# Side-chain replacements in a minibinder against Rhodococcus chorismate mutase

A methionine stands out from a helix of our target, chorismate mutase from Rhodococcus. Its long, flexible, nonpolar side chain lies in a site that mixes hydrophobic residues with arginines, and facing it is a minibinder of 84 residues.

Here is the target: MTVTSETFTPNPTALAGTAELDHVFDEIDRVDAEIVAAIRRRTGLAHHAGRLRRAGHGTVPAHTRREMAVLARFTAALGRDGSALAATLLRLGRDPLADAATYGQD

Here is the starting binder: NNPDIEITVEKIGGKHHATVKALKDPLPLQLIELTFRNADGTEVEIDFESNSVKEIKELTDELLHFADSMGFDLISLTATEVKQ

Every structure here is a model, and every verdict rests on a computed assessment of the interface, with no affinity measured.

That methionine is target Met68. In the starting model, the binder's first helix runs along the target from Pro61 to Thr75, passing over it on the way. The binder's fourth strand reaches target Val60, Leu71, Ala84, Ala87 and Arg94, and a loop meets target Arg80. Each round makes a replacement in the best design so far and is judged against that design.

1. We begin with p.Ala22Ser, on the binder's second strand, where alanine has no consistent contact with the target. Computed binding is essentially unchanged, and we keep alanine. Serine does not engage the target either, which probably explains the result, although elsewhere binder Phe66 loses touch with target Ala72.

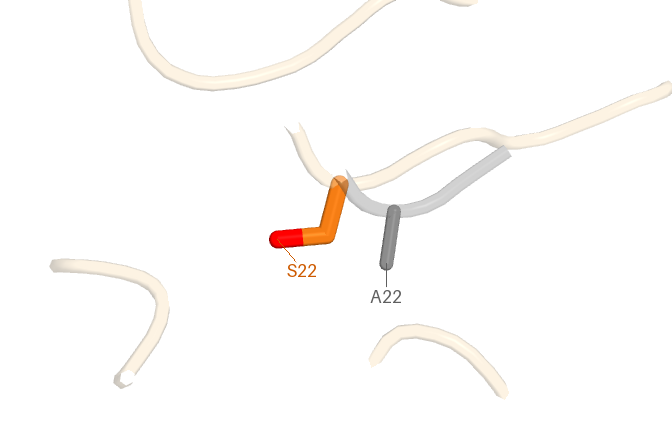
The site of p.Ala22Ser, with the old side chain gray and the new one orange; target residues, blue in the close-ups, are too distant to appear here. Throughout, dashed lines are the polar contacts of just the one model drawn; the description keeps to bonds found in a majority of the models.

2. On the binder's first helix, p.Leu63His replaces a leucine that rests against target Thr64 and Met68. The variant underperforms in silico. It cannot be placed reliably on the target, so we have no new contacts to read. A polar ring is plausibly a poor substitute for an aliphatic chain beside methionine.

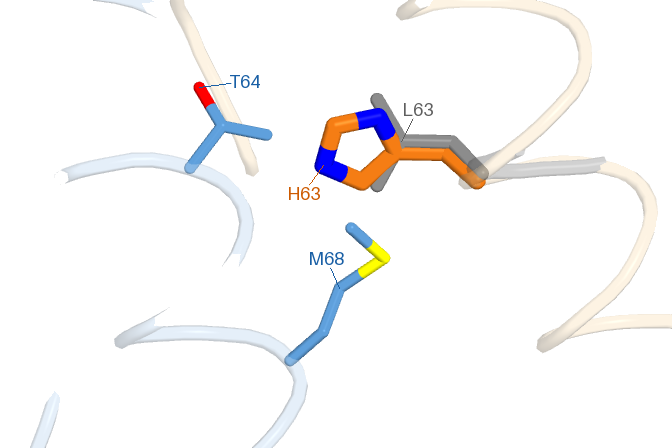
The p.Leu63His variant overlaid on the earlier design's pose, with target Thr64 and Met68.

3. With p.Leu63Asn, a small amide takes the place of the same leucine beside target Thr64 and Met68. Computed binding goes down, and the docking is uncertain. Since asparagine is fairly close to leucine in shape, polarity is the likelier problem.

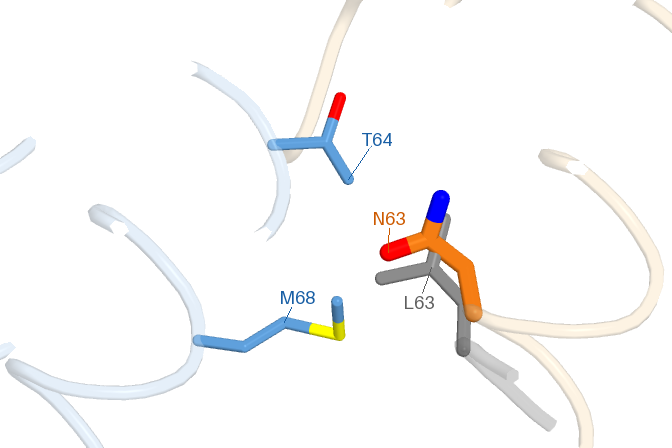
Target Thr64 and Met68 around p.Leu63Asn.

4. One residue back along the helix, p.Glu62Gly removes a glutamate that forms a salt bridge with target Arg65. This design underperforms in silico and yields no dependable pose. Glycine gives up the charge pair and also tends to destabilize helices, so either effect could be responsible.

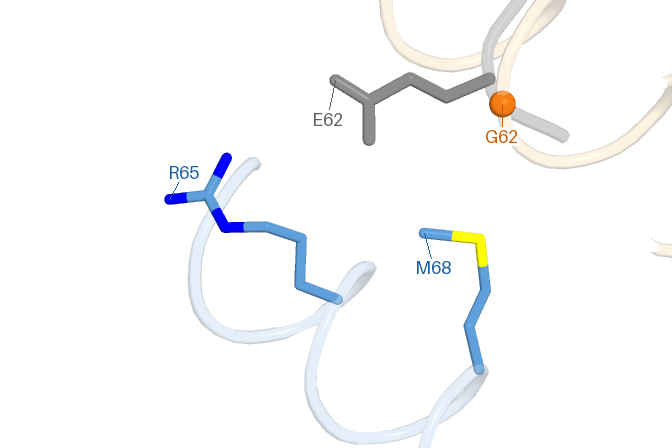
A view of p.Glu62Gly with target Arg65 and Met68.

5. Now p.Glu62Met exchanges that partner of target Arg65 for a long, uncharged side chain. Computed binding falls, with no trustworthy placement of the binder. Methionine is comfortable in helices, so the missing negative charge is the simplest explanation that covers both it and glycine. The binder keeps Glu62.

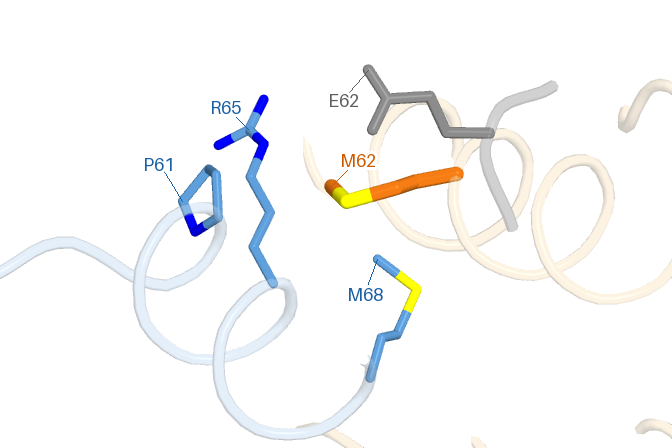
The replacement p.Glu62Met near target Pro61, Arg65 and Met68.

6. A turn farther along, p.Phe66Ile replaces a ring that lies across target Met68, Leu71 and Ala72. The two designs come out about level in silico, and phenylalanine stays. Isoleucine retains only the Met68 contact. Meanwhile binder Ile46 settles against target Met68, and binder Met70 leaves target Thr75. The new packing may offset what is lost.

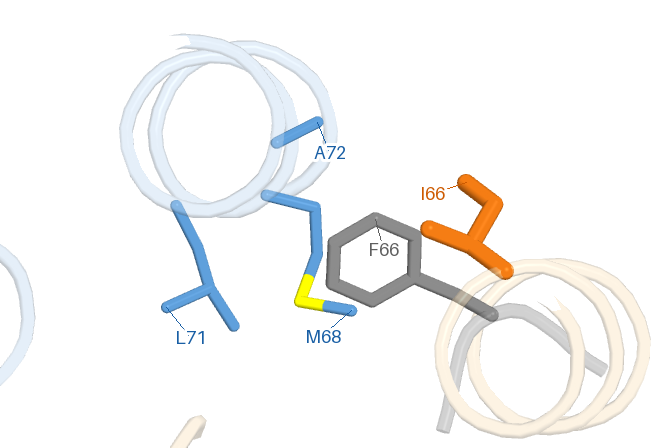
Target Met68, Leu71 and Ala72 beside p.Phe66Ile.

7. We cross to the fourth strand for p.Ile46Asp, where isoleucine only grazes target Thr64, Glu67 and Arg94. The result is lower computed binding. The model offers no firm arrangement to inspect, but a carboxylate here could be repelled by target Glu67, and would be costly to bury away from water.

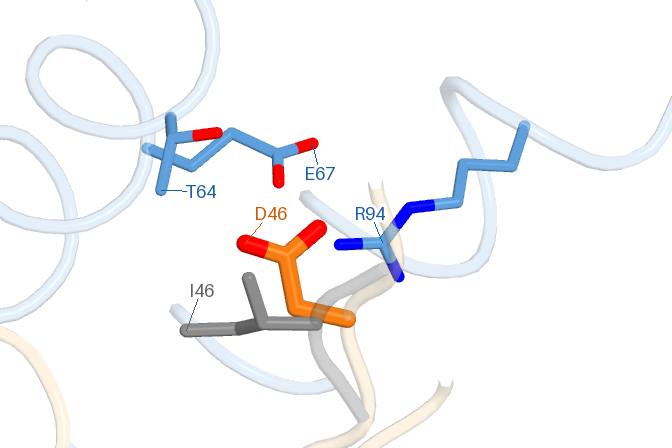
The p.Ile46Asp variant superimposed on the earlier design's pose, with target Thr64, Glu67 and Arg94.

8. Back on the helix, p.Leu63Tyr puts a large aromatic side chain where leucine meets target Thr64 and Met68. It underperforms in silico, and its position on the target is unresolved. Bulk and a polar hydroxyl may both count against it. The starting binder remains the best design so far.

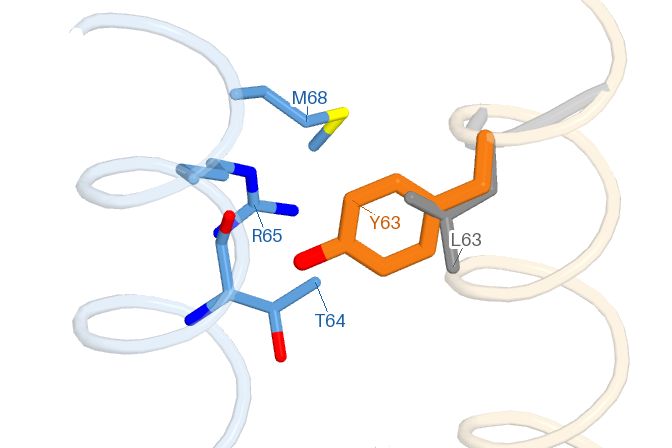
Target Thr64, Arg65 and Met68, with the p.Leu63Tyr variant laid over the earlier design's pose.

9. On the fourth strand, p.Glu45Met changes a residue that makes a backbone hydrogen bond to target Arg94. Computed binding goes up sharply, and we carry Met45 forward. The hydrogen bond survives, and the new side chain also lies against Arg94. You might expect glutamate to suit an arginine, but it formed no salt bridge in the model. Arginine also offers a hydrocarbon stem and a flat face, and nonpolar packing there is the likely source of the gain.

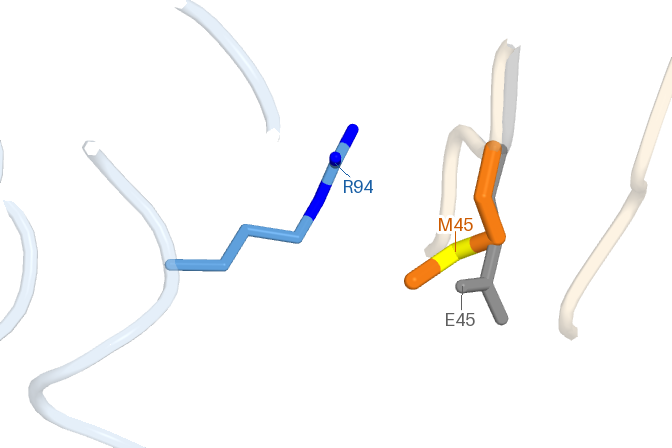
A close view of p.Glu45Met and target Arg94.

10. Next, p.Leu63Val shortens the helix residue that touches target Thr64 and Met68. This variant outperforms its parent in silico and becomes the best design so far. Valine holds on to Met68 and lets go of Thr64, while binder Asp47 comes near the similarly charged target Glu67. Those changes do not explain the gain, though a smaller nonpolar residue may let the helix seat more comfortably.

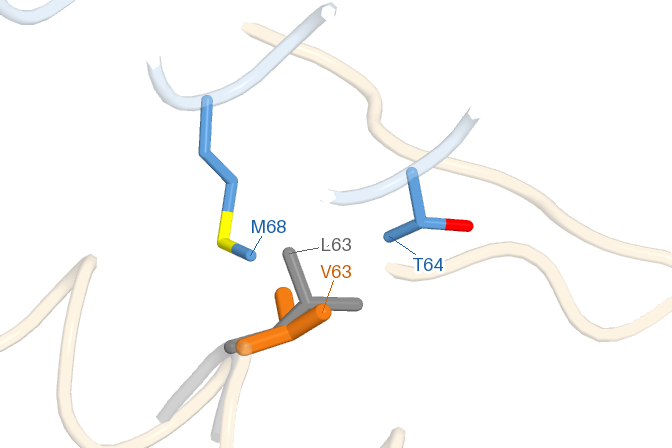
The replacement p.Leu63Val alongside target Thr64 and Met68.

11. In the binder carrying Met45 and Val63, p.Met45Gln swaps the methionine lying against target Arg94 for an amide of similar length. Computed binding drops, so methionine stays. Glutamine preserves the backbone hydrogen bond but loses the packing, which supports a need for nonpolar character here. Elsewhere, binder Phe66 leaves target Ala72, binder Ile46 takes over from Met70 against target Leu71, and binder Asp40 approaches the like charge of target Asp81.

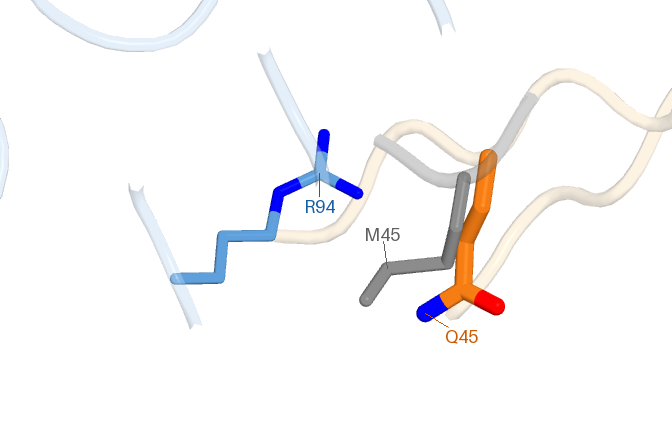
Target Arg94 next to p.Met45Gln.

12. Consider p.Leu59His, on the first helix, where leucine now nestles among target Val60, Pro61 and Thr64. It underperforms in silico by a wide margin. Histidine still reaches Val60 and Pro61 but loses Thr64, and binder Glu55 comes away from target Pro61. This largely nonpolar patch probably suits leucine better than it does a flat, polar ring.

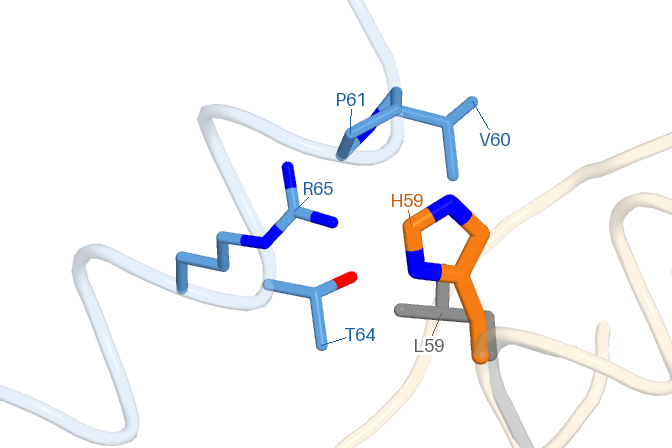
A view of p.Leu59His with target Val60, Pro61, Thr64 and Arg65.

13. Early in the fourth strand, p.Thr42Asn replaces a threonine resting on target Ala84. Computed binding goes down steeply. Asparagine touches the same alanine, so the contacts leave this unexplained. One possibility is that threonine, with its branched beta carbon, supports the strand better.

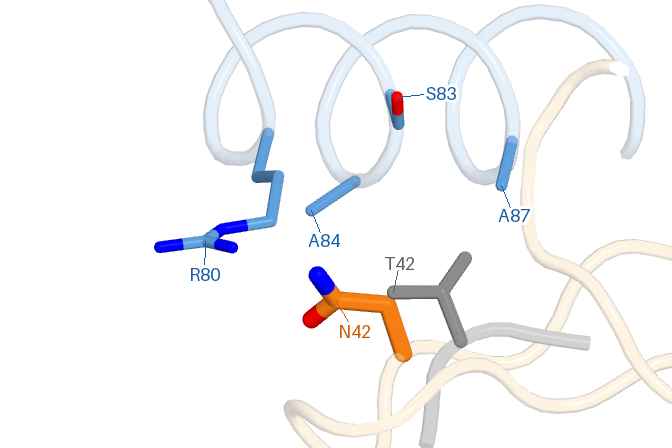
Target Arg80, Ser83, Ala84 and Ala87 around p.Thr42Asn.

14. In the preceding loop, p.Asp40Pro replaces an aspartate that leans on target Arg80 and forms a salt bridge with it. The proline variant underperforms in silico and is set aside. It merely brushes Arg80. Losing the charge pair is the likely cost, perhaps along with proline's constraint on the backbone.

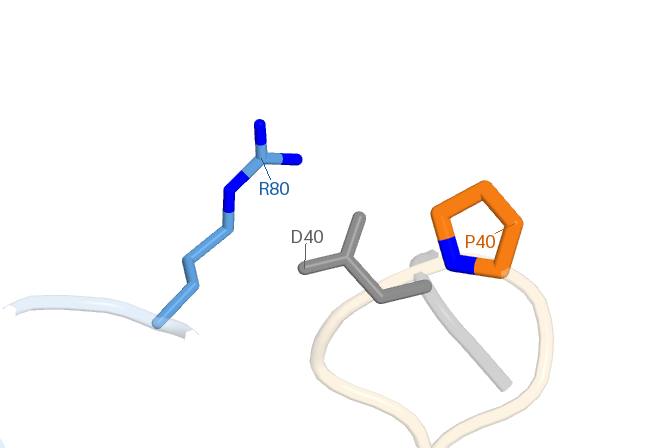
The replacement p.Asp40Pro beside target Arg80.

15. With p.Ile46Phe, we return to the strand isoleucine, which at this point only skims target Thr64, Glu67, Met68 and Arg94. Computed binding goes up, and Phe46 joins Met45 and Val63 in the best design so far. The ring presses against target Glu67 and Met68, apparently filling space that isoleucine could not span.

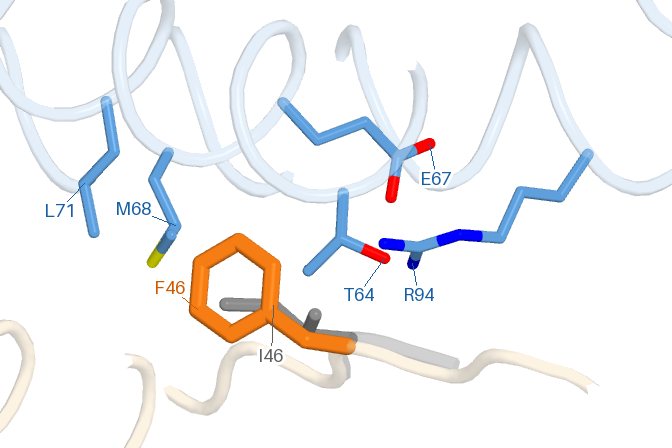
A view of p.Ile46Phe among target Thr64, Glu67, Met68, Leu71 and Arg94.

16. On this background, p.Val63Tyr replaces the helix valine that contacts target Met68. Tyrosine underperforms valine in silico. It touches target Thr64 and Met68 and even makes a hydrogen bond to Thr64. However, binder Phe46 loses target Met68, binder Val44 loses target Leu71, and binder Asp47 moves away from target Glu67. The large ring seems to win its own contacts at the expense of the neighboring strand's packing.

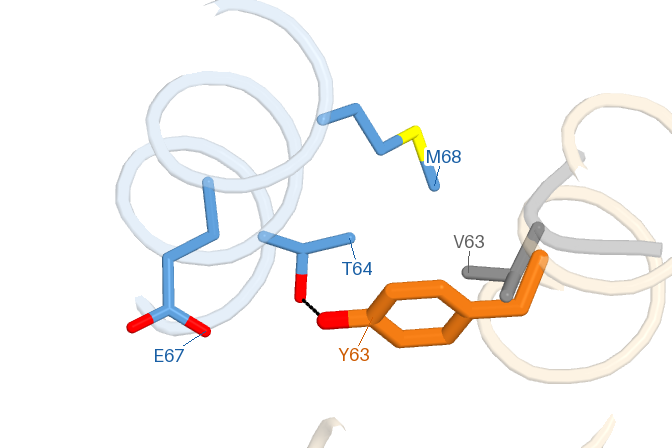
Target Thr64, Glu67 and Met68 with p.Val63Tyr.

17. The replacement p.Phe46Gln puts a flexible amide where the strand's ring meets target Glu67 and Met68. We see a large fall in computed binding. Glutamine makes only glancing contact with its surroundings. Farther off, binder Val44 loses target Ala87, while binder Asp40 gives up its packing and salt bridge with target Arg80 and nears target Asp81. The phenylalanine may therefore help to seat both strand and loop.

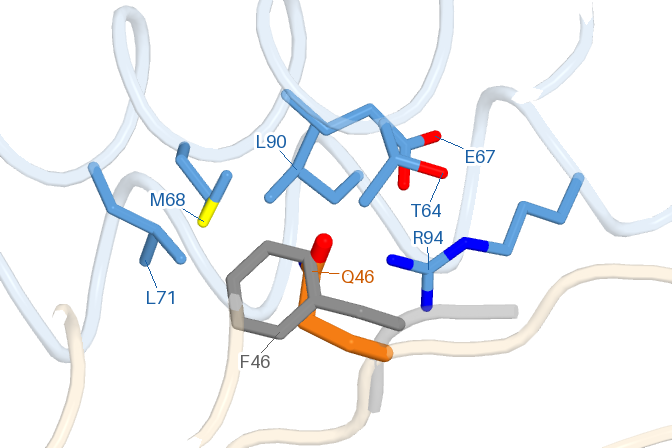
The replacement p.Phe46Gln with target Thr64, Glu67, Met68, Leu71, Leu90 and Arg94.

The best design overall is the one from round 15, p.Glu45Met+p.Ile46Phe+p.Leu63Val, which far outperforms the starting binder in silico and has a confidently predicted interface.

Here is its sequence: NNPDIEITVEKIGGKHHATVKALKDPLPLQLIELTFRNADGTEVMFDFESNSVKEIKELTDEVLHFADSMGFDLISLTATEVKQ

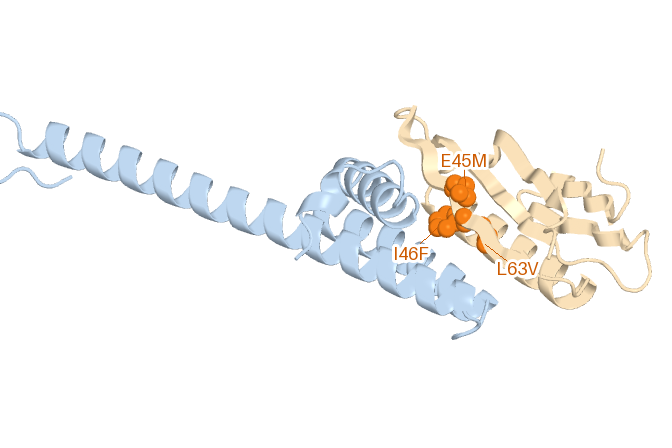
The whole final complex, with the target pale blue, the binder pale orange and the side chains that differ from the start as orange spheres.

So what does this target want from a binder? The predictions favor nonpolar cover for target Met68, supplied by helix and strand together. At binder position 63, that means a compact aliphatic residue: valine does better than leucine, while histidine, asparagine and tyrosine do worse. At position 46, it means a large hydrophobic ring, with aspartate and glutamine to be avoided. Binder Phe66, Met70 and Val44 extend the cover over target Leu71, although isoleucine is tolerated at position 66 in the starting binder. Beside target Pro61 and Thr64, binder position 59 strongly prefers leucine to histidine.

The target's arginines call for different partners. The models favor acidic side chains at binder positions 62 and 40, paired with target Arg65 and Arg80, and each neutral replacement tried there lowers computed binding. At target Arg94, they favor methionine at binder position 45, which adds packing to a backbone hydrogen bond as neither glutamate nor glutamine does.

Finally, the predictions favor a fourth strand held close to the target. In the final model, binder Glu43 and Asp47 make further backbone hydrogen bonds, to target Arg91 and Thr64. That argues for keeping threonine over asparagine at binder position 42, and for avoiding bulk on the helix that could push the strand away.